Designing a minibinder against acireductone dioxygenase

A tryptophan on a loop is the most distinctive residue of this site on a eukaryotic acireductone dioxygenase, an enzyme of methionine salvage. Nearby lie a strand with backbone groups free for hydrogen bonding, a helix and a cluster of hydrophobic side chains.

Target sequence: MKAYWYDNKPGDQREPHDSGRPVSEDYLASLGVIYRHFPELSDVDALAKERGYKNRDEITVSPATMGEAYEDKVKMFFAEHLHEDEEIRYIRDGEGYFDVRGKEDEWVRIRLVKDDLIILPAGIYHRFTTDNKNYIKAMRLFQEEPKWTPLNRAPELDENQHRKSYLEGLTATSIAAN

Starting binder, 73 residues: QPPPRNARGLTAAEQKAEDEAFFDRLNAGFTRKSREKRAQGSGQITWADFMEVVDATPGDPQQKQLAIGSFHI

Structure prediction before any mutation:
């Protein structure tokens, strides 16, 4: 896993956009982002049992599997949004970028490859893109029935209870770290 | 002042409840599709599988547009 501050330069979303400033796993943990590297599916199964992930599916994102829909959908994935549940993704093949907002509302770019697992907390703003190889196969895990609806970033989400709870958790963690 | 009603005669609260019911049906459909795909081997959801579930889920055109926007990695 490789994480760094996004460079905020123009260019295709699938380019690395690496500012040269690395981001540690400890900083990601301070955002509530959990990273694991699991070469064995049995480790994913154990995590799912421990955390109560009851359902799963797999999605492949590529021009070969999506045809003409691919370019439109990869742009839609890059719309900044939050979920009211955790987002759990395990990379089965290929690679991609998961961007998350840091504590000062700056983008952190996280590059995930095969066997990487990430858990994004409910209420964190994030976005996704493939890289220039245009291919990722990911397993999605869910605590309940699949929840398919992203909530795109907008001012009214400042009142969303999951967003508020997320931010309160960051404040408590920051106080404890100081 | 009384809550406004939309073109279908629903208040905002009534429309929200109908949208929630639609997404409950949609999620149940995806759960069934995922279970079917796992029984067949991979559990992989293709774009065609996704659209099949959306098309089969009772709902109005705006609800279906929102569902289409929900296809996420």
């Amino acid at each position: 896993m490789k994480a760094y501050w996004y460079d905020n330069k123009p260019g295709d979303q699938r380019e690395p956009h690496d500012s040269g400033r690395p981001v540690s796993e400890d900083y990601l943990a301070s955002l509530g982002v959990i990273y694991r590297h699991f070469p064995e599916l049995s480790d994913v199964d154990a995590l799912a049992k421990e955390r109560g992930y009851k359902n799963r599916d797999e999605i492949t994102v590529s021009p070969a599997t999506m045809g003409e829909a691919y370019e439109d959908k990869v742009k839609m994935f890059f719309a900044e949004h939050l979920h009211e549940d955790e987002e759990i993704r395990y990379i089965r093949d290929g690679e991609g970028y998961f961007d998350v907002r840091g504590k000062e509302d700056e983008w952190v770019r996280i590059r995930l490859v095969k066997d990487d697992l990430i858990i994004l907390p409910a209420g964190i703003y994030h976005r996704f893109t493939t890289d220039n190889k245009n291919y990722i196969k990911a397993m999605r895990l869910f605590q309940e029935e699949p929840k398919w609806t992203p909530l795109n970033r907008a001012p009214e989400l400042d009142e969303n209870q999951h967003r508020k709870s997320y931010l309160e958790g960051l404040t408590a963690t920051s106080i404890a770290a100081n | 002042q009384p809550p406004p009603r939309n073109a279908r005669g629903l208040t905002a609260a009534e429309q929200k409840a109908e949208d929630e019911a639609f997404f409950d049906r949609l999620n149940a459909g995806f759960t069934r599709k995922s279970r079917e795909k796992r029984a067949q081997g991979s559990g992989q959801i293709t774009w065609a599988d996704f659209m099949e579930v959306v098309d089969a889920t009772p709902g109005d055109p705006q609800q279906k547009q929102l569902a289409i926007g929900s296809f996420h990695i």

All structures and outcomes here were computed by scoring modelled interfaces, and none was measured. Each round mutated the parent sequence, meaning the best design so far, which was replaced only when a variant outranked it. Mutated residues belong to the binder, and their contact partners to the target.

Round 1 tested Arg38Ala in the binder's first helix, where the arginine hydrogen bonded to the backbone of the target's Arg56. The variant ranked worse. It could not be placed reliably on the target, so the loss of that bond is only a possible cause.

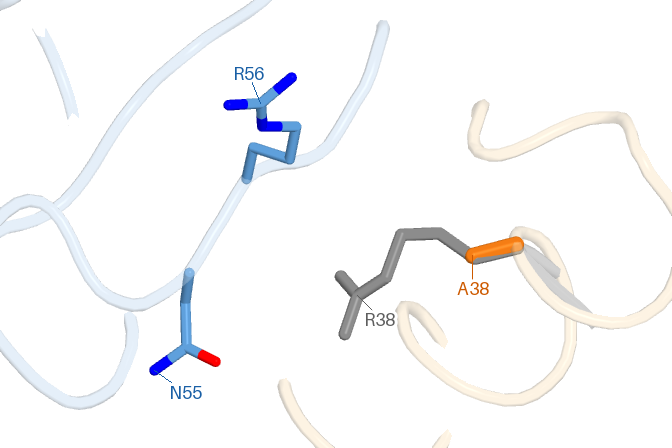
Arg38Ala overlaid on the parent pose, with the old side chain in gray, the new in orange and the target's Asn55 and Arg56 in blue. Throughout, dashed lines are the polar contacts of just the one model drawn; the text counts only contacts that most of the models share.

Round 2 made Thr31Arg in the same helix, replacing a threonine that grazed the target's Asn55. The mutation was predicted to be tolerated, with no gain. Arginine only brushed Glu145 and Pro146, and the binder's Ser34 lost its bond to the Arg56 backbone. Position 31 appeared peripheral.

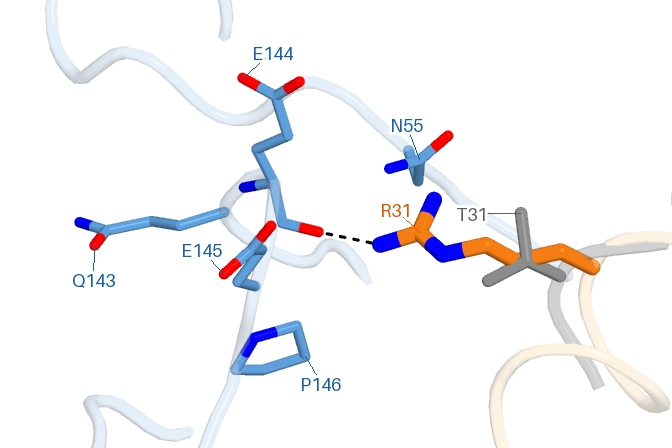
Thr31Arg near the target's Asn55, Glu145 and Pro146.

Round 3 introduced Gln44Leu in the binder loop that ran along the target strand. Glutamine had rested against Glu58 and hydrogen bonded to Thr60. Predicted affinity decreased. No dependable pose emerged, but a nonpolar side chain plausibly suits these polar neighbours poorly.

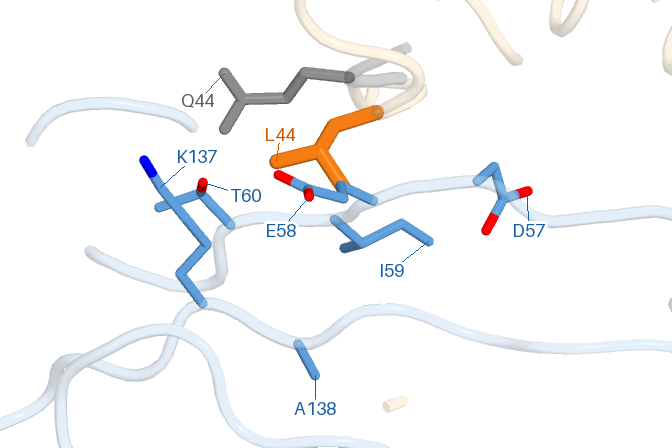
Gln44Leu overlaid on the parent pose, by the target's Glu58 and Thr60.

Round 4 combined Phe23Lys + Phe30Ile + Gln44Met. The two phenylalanines had skimmed the target's Thr149 and leaned on Trp148, respectively, while the glutamine met Glu58 and Thr60. The combination was inferior by the score. Its placement was uncertain, and no single mutation could be blamed.

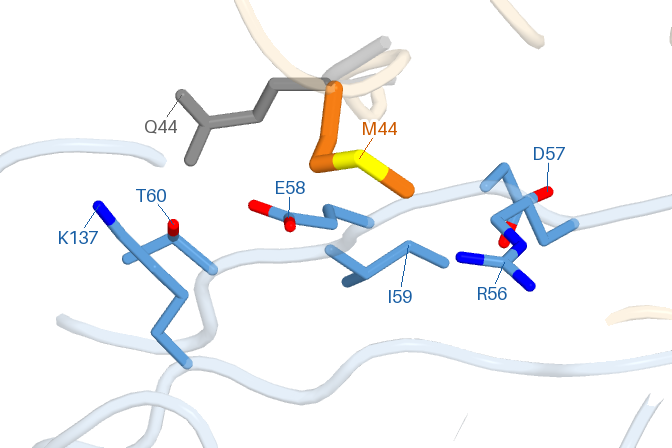
Gln44Met overlaid on the parent pose, by the target's Glu58 and Thr60.

Round 5 shortened the binder's last residue with Ile73Val. Isoleucine had sat against the target's Val61, Phe128, Ile136 and Ala138, its backbone bonded to Arg89. The variant ranked better and became the parent sequence. Valine kept the first three contacts, gave up Ala138 and Arg89, and added Phe98, while the binder's Asn27 settled against Trp148. One carbon fewer may have let the terminus fit this hydrophobic pocket more comfortably.

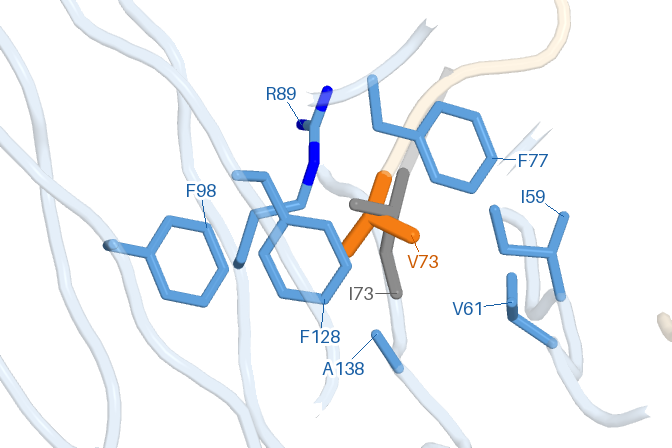
Ile73Val among the target's Val61, Phe98 and Phe128.

Round 6 tried Asn27Lys in the first helix. Asparagine had lain against the target's Trp148 and hydrogen bonded to the backbone of Pro146 and Trp148. Predicted affinity decreased sharply, and the complex could not be modelled with confidence. A short amide can both donate and accept hydrogen bonds, a role the longer, charged lysine probably could not fill.

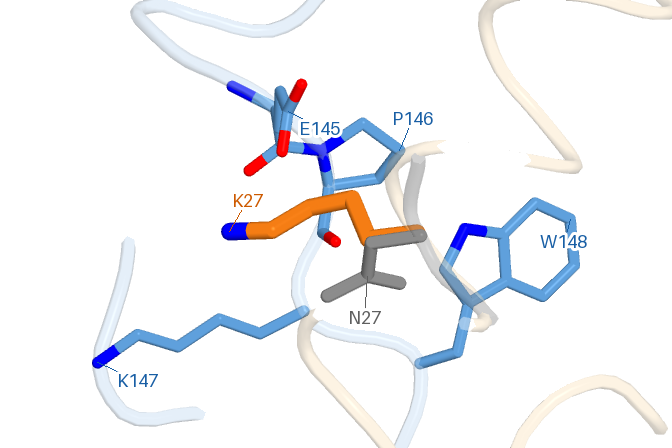
Asn27Lys overlaid on the parent pose, by the target's Pro146 and Trp148.

Round 7 made Phe23Leu, where the ring rested on the target's Thr149. The ranking hardly moved, so phenylalanine stayed. Leucine made the same contact, and the binder's Arg38 gained a hydrogen bond to Asn55. An aliphatic side chain apparently served as well as an aromatic one.

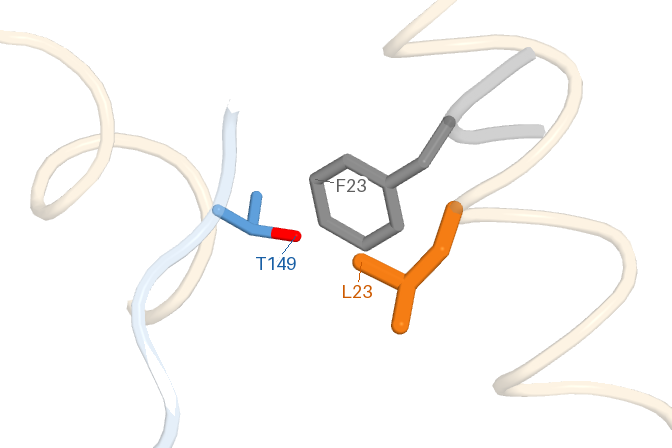
Phe23Leu beside the target's Thr149.

Round 8 applied Gln44Leu to the parent sequence that now carried Val73, where glutamine still bonded to the target's Thr60. The variant was predicted to bind more weakly. Leucine lay against Glu58 and Ile59 without the hydrogen bond, suggesting that nonpolar contact was a poor substitute for a polar group here.

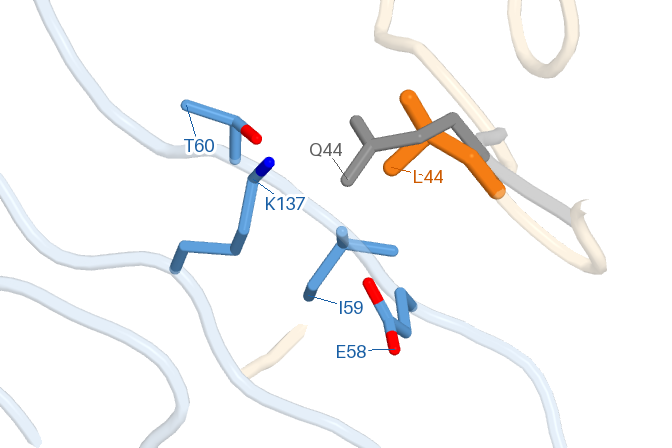
Gln44Leu with the target's Glu58, Ile59 and Thr60.

Round 9 changed the same partner of Thr60 through Gln44Asp. This was predicted to be damaging. Aspartate kept a hydrogen bond to Thr60, so the contacts did not explain the result. Perhaps its short side chain held a negative charge too near the target's Glu58.

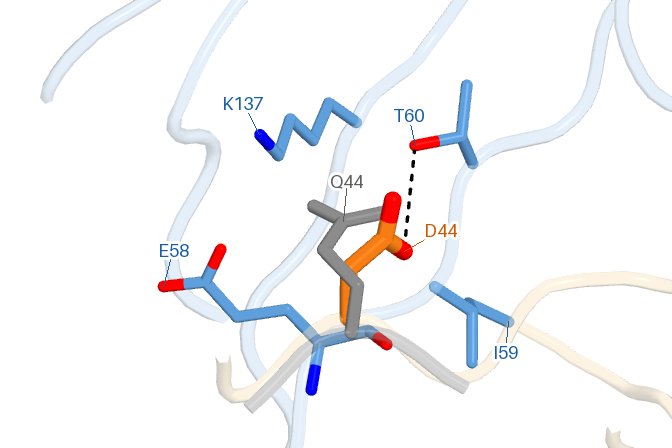
Gln44Asp with the target's Glu58, Thr60 and Lys137.

Round 10 tested Val73Arg, where valine nestled among the target's Val61, Phe98, Phe128 and Ile136. Predicted affinity was about unchanged, and valine was retained. Arginine lay instead against His81 and His83, hydrogen bonding to Asn152 and, through its backbone, to Arg89 and Arg140. Elsewhere, the binder's Phe71 traded Met66 for Val61, and its Asn27 and His72 lost their packing against Trp148 and His81, respectively. New polar bonds may have offset the lost hydrophobic contact.

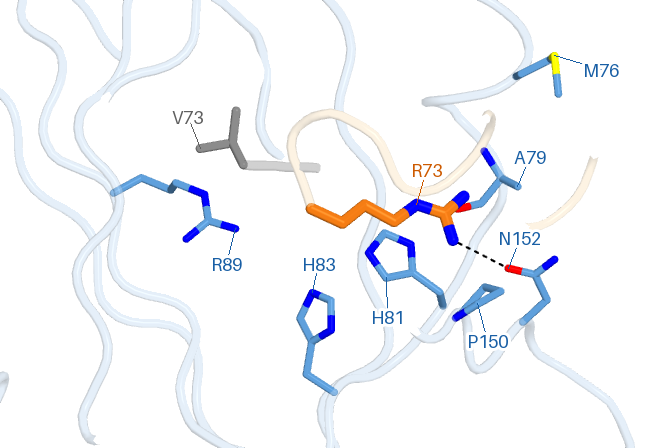
Val73Arg, with the parent overlaid on the new pose, near the target's His81, His83 and Asn152.

Round 11 brought together Ala28Leu + Phe30Ile + Phe71Val. The alanine had no lasting partner, Phe30 leaned on the target's Trp148, and Phe71, in the binder's tail, touched Ile59, Met66 and Phe77. The variant ranked worse. It adopted a different pose, with Ile30 against Ala69 and Asp72, Val71 against the target's Lys73 and Met76, and Leu28 still unengaged. Removing two rings may have unseated the binder, although their effects were not separated.

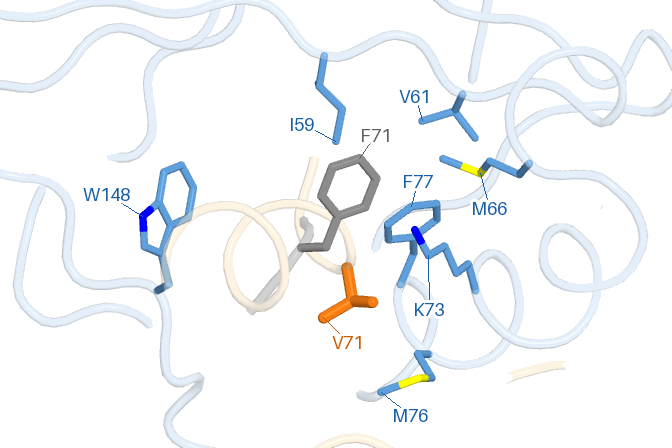
Phe71Val with the target's Ile59, Lys73, Met76 and Phe77.

Round 12 combined Gly43Ile + Gln44Glu + Phe71Trp. Glycine had paired backbone to backbone with the target's Glu58, glutamine bonded to Thr60, and phenylalanine touched Ile59, Met66 and Phe77. The variant was predicted to bind far more tightly, and all three mutations entered the parent sequence. Ile43 kept the backbone bond and added contact with Arg56, Asp57 and Glu58, while Glu44 only skimmed Glu58 and Thr60. Trp71 lay against the target's Ile59, Lys73 and Phe77, its backbone bonded to that lysine. The binder's Asn27 lost its packing against Trp148. The larger side chains at positions 43 and 71 plausibly buried more surface, but the credit belongs to the set.

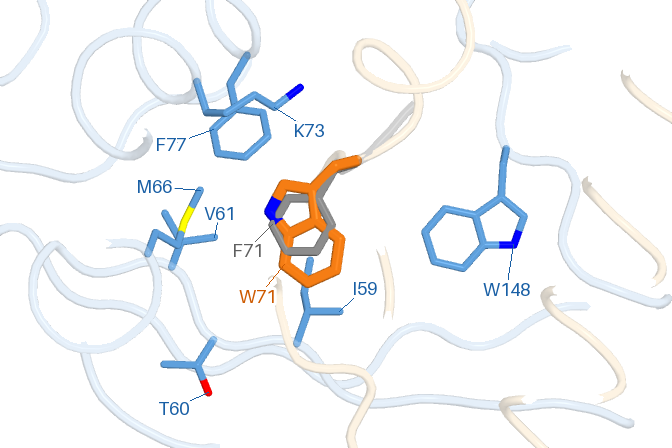
Phe71Trp among the target's Ile59, Lys73 and Phe77.

Round 13 made Arg38Thr, replacing the arginine bonded to the backbone of the target's Arg56. The variant ranked level with the parent sequence and was not kept. Threonine made no persistent contact, so the bond seemed dispensable in this background. The contacts left open why alanine had fared worse, though the interface may since have become more forgiving.

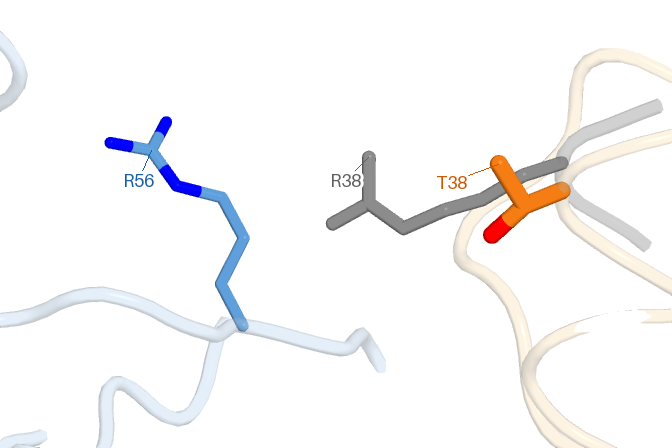
Arg38Thr near the target's Arg56.

Round 14 tried Phe23Tyr + Phe50Arg + Val73Lys. Phe23 had grazed the target's Thr149, Phe50 in the second helix pressed on Trp148, and Val73 touched Phe98 and Phe128. The set was predicted to be severely damaging and gave no reliable pose. Placing two positive charges at hydrophobic contacts was a possible cause. Since arginine alone had been tolerated at position 73, Phe50Arg is a suspect, but it was never isolated.

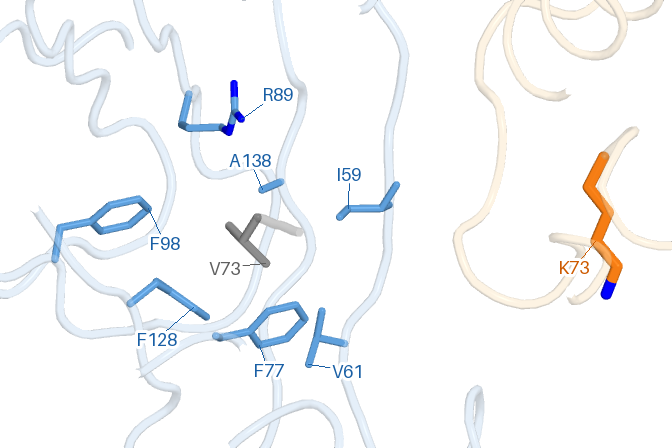
Val73Lys overlaid on the parent pose, by the target's Arg89, Phe98 and Phe128.

Round 15 reversed a charge with Glu44Arg, where glutamate lightly touched the target's Glu58 and Thr60. The two were comparable by the score, and glutamate stayed. Arginine formed a salt bridge with Glu58 but approached the positive Lys137, effects that may have cancelled. The binder's Arg38 exchanged its Arg56 bond for a salt bridge with Glu145, which its Thr31 also contacted.

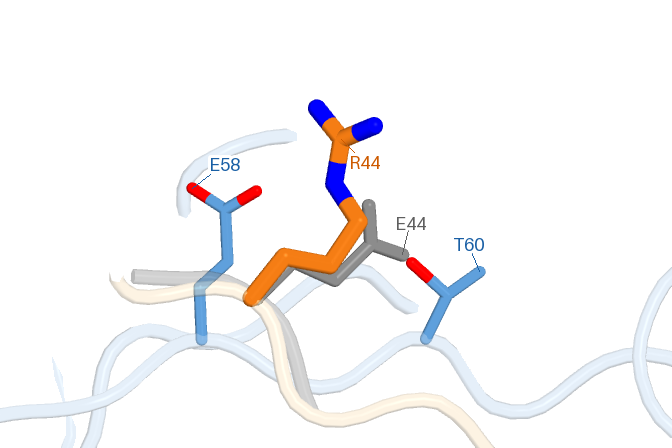
Glu44Arg with the target's Glu58 and Thr60.

Round 16 introduced Arg38Met + Glu44Tyr + Val73Arg. The old residues had, in turn, bonded to the target's Arg56 backbone, brushed Glu58 and Thr60, and touched Phe98 and Phe128. The variant ranked far worse, with no trustworthy pose to explain why. Each position had accepted a single mutation, so tolerance one at a time was a poor guide to this combination.

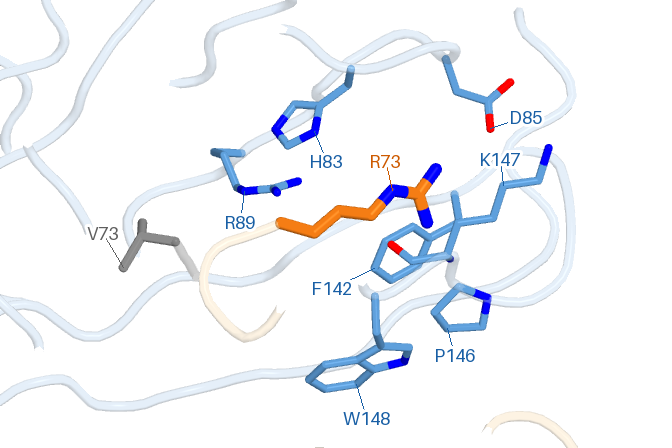
Val73Arg overlaid on the parent pose, by the target's His83, Asp85 and Arg89.

Round 17 tested Phe30Met, where the ring leaned on the target's Trp148. Predicted affinity increased, and the variant became the parent sequence. Methionine touched the same tryptophan, so the contacts alone did not explain the gain. Its flexible, sulfur-containing side chain may have fitted the indole ring more closely.

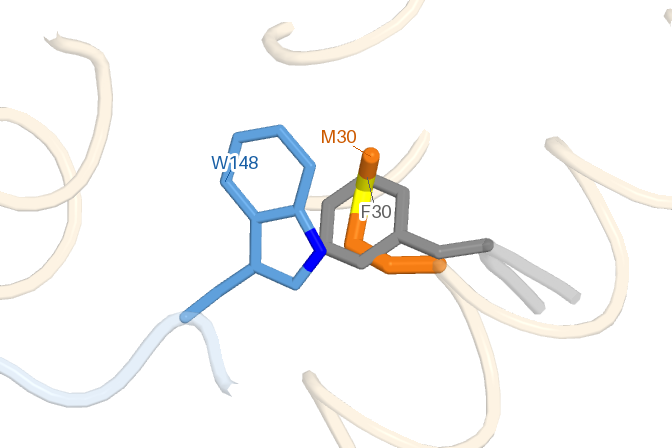
Phe30Met beside the target's Trp148.

The best design overall carried Phe30Met + Gly43Ile + Gln44Glu + Phe71Trp + Ile73Val. It ranked far better than the start, and its interface was modelled with confidence.

Final sequence: QPPPRNARGLTAAEQKAEDEAFFDRLNAGMTRKSREKRAQGSIEITWADFMEVVDATPGDPQQKQLAIGSWHV

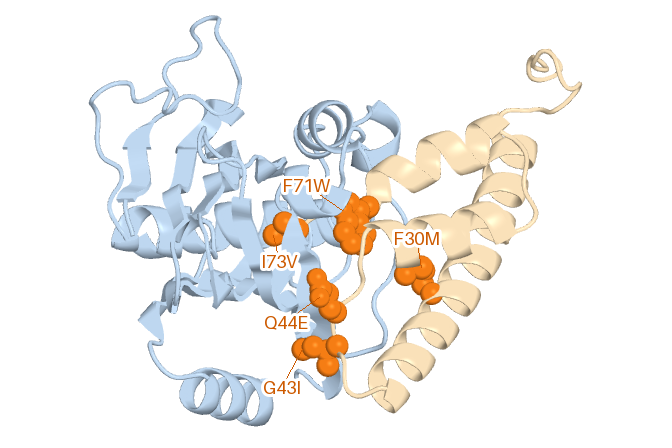
The final complex, with the target in pale blue, the binder in pale orange and side chains that differ from the start as orange spheres.

The predictions favor a binder that surrounds the target's Trp148, with methionine at position 30, phenylalanine at 50 and asparagine at 27 bonding to the loop backbone. Along the target strand, they favor isoleucines at binder positions 43 and 45, both paired with the Glu58 backbone, flanking a long polar side chain of either charge at 44. In the binder's tail, they favor a large aromatic at 71 against the target's Ile59, Lys73 and Phe77, and valine over isoleucine at 73 beside Phe98 and Phe128. Binder positions 23 and 31 appear more permissive. The predictions argue against lysine at 27, alanine at 38, and leucine or aspartate at 44. Less certainly, because the evidence came from combined mutations, they also disfavor isoleucine at 30, a positive charge at 50 and a small side chain at 71.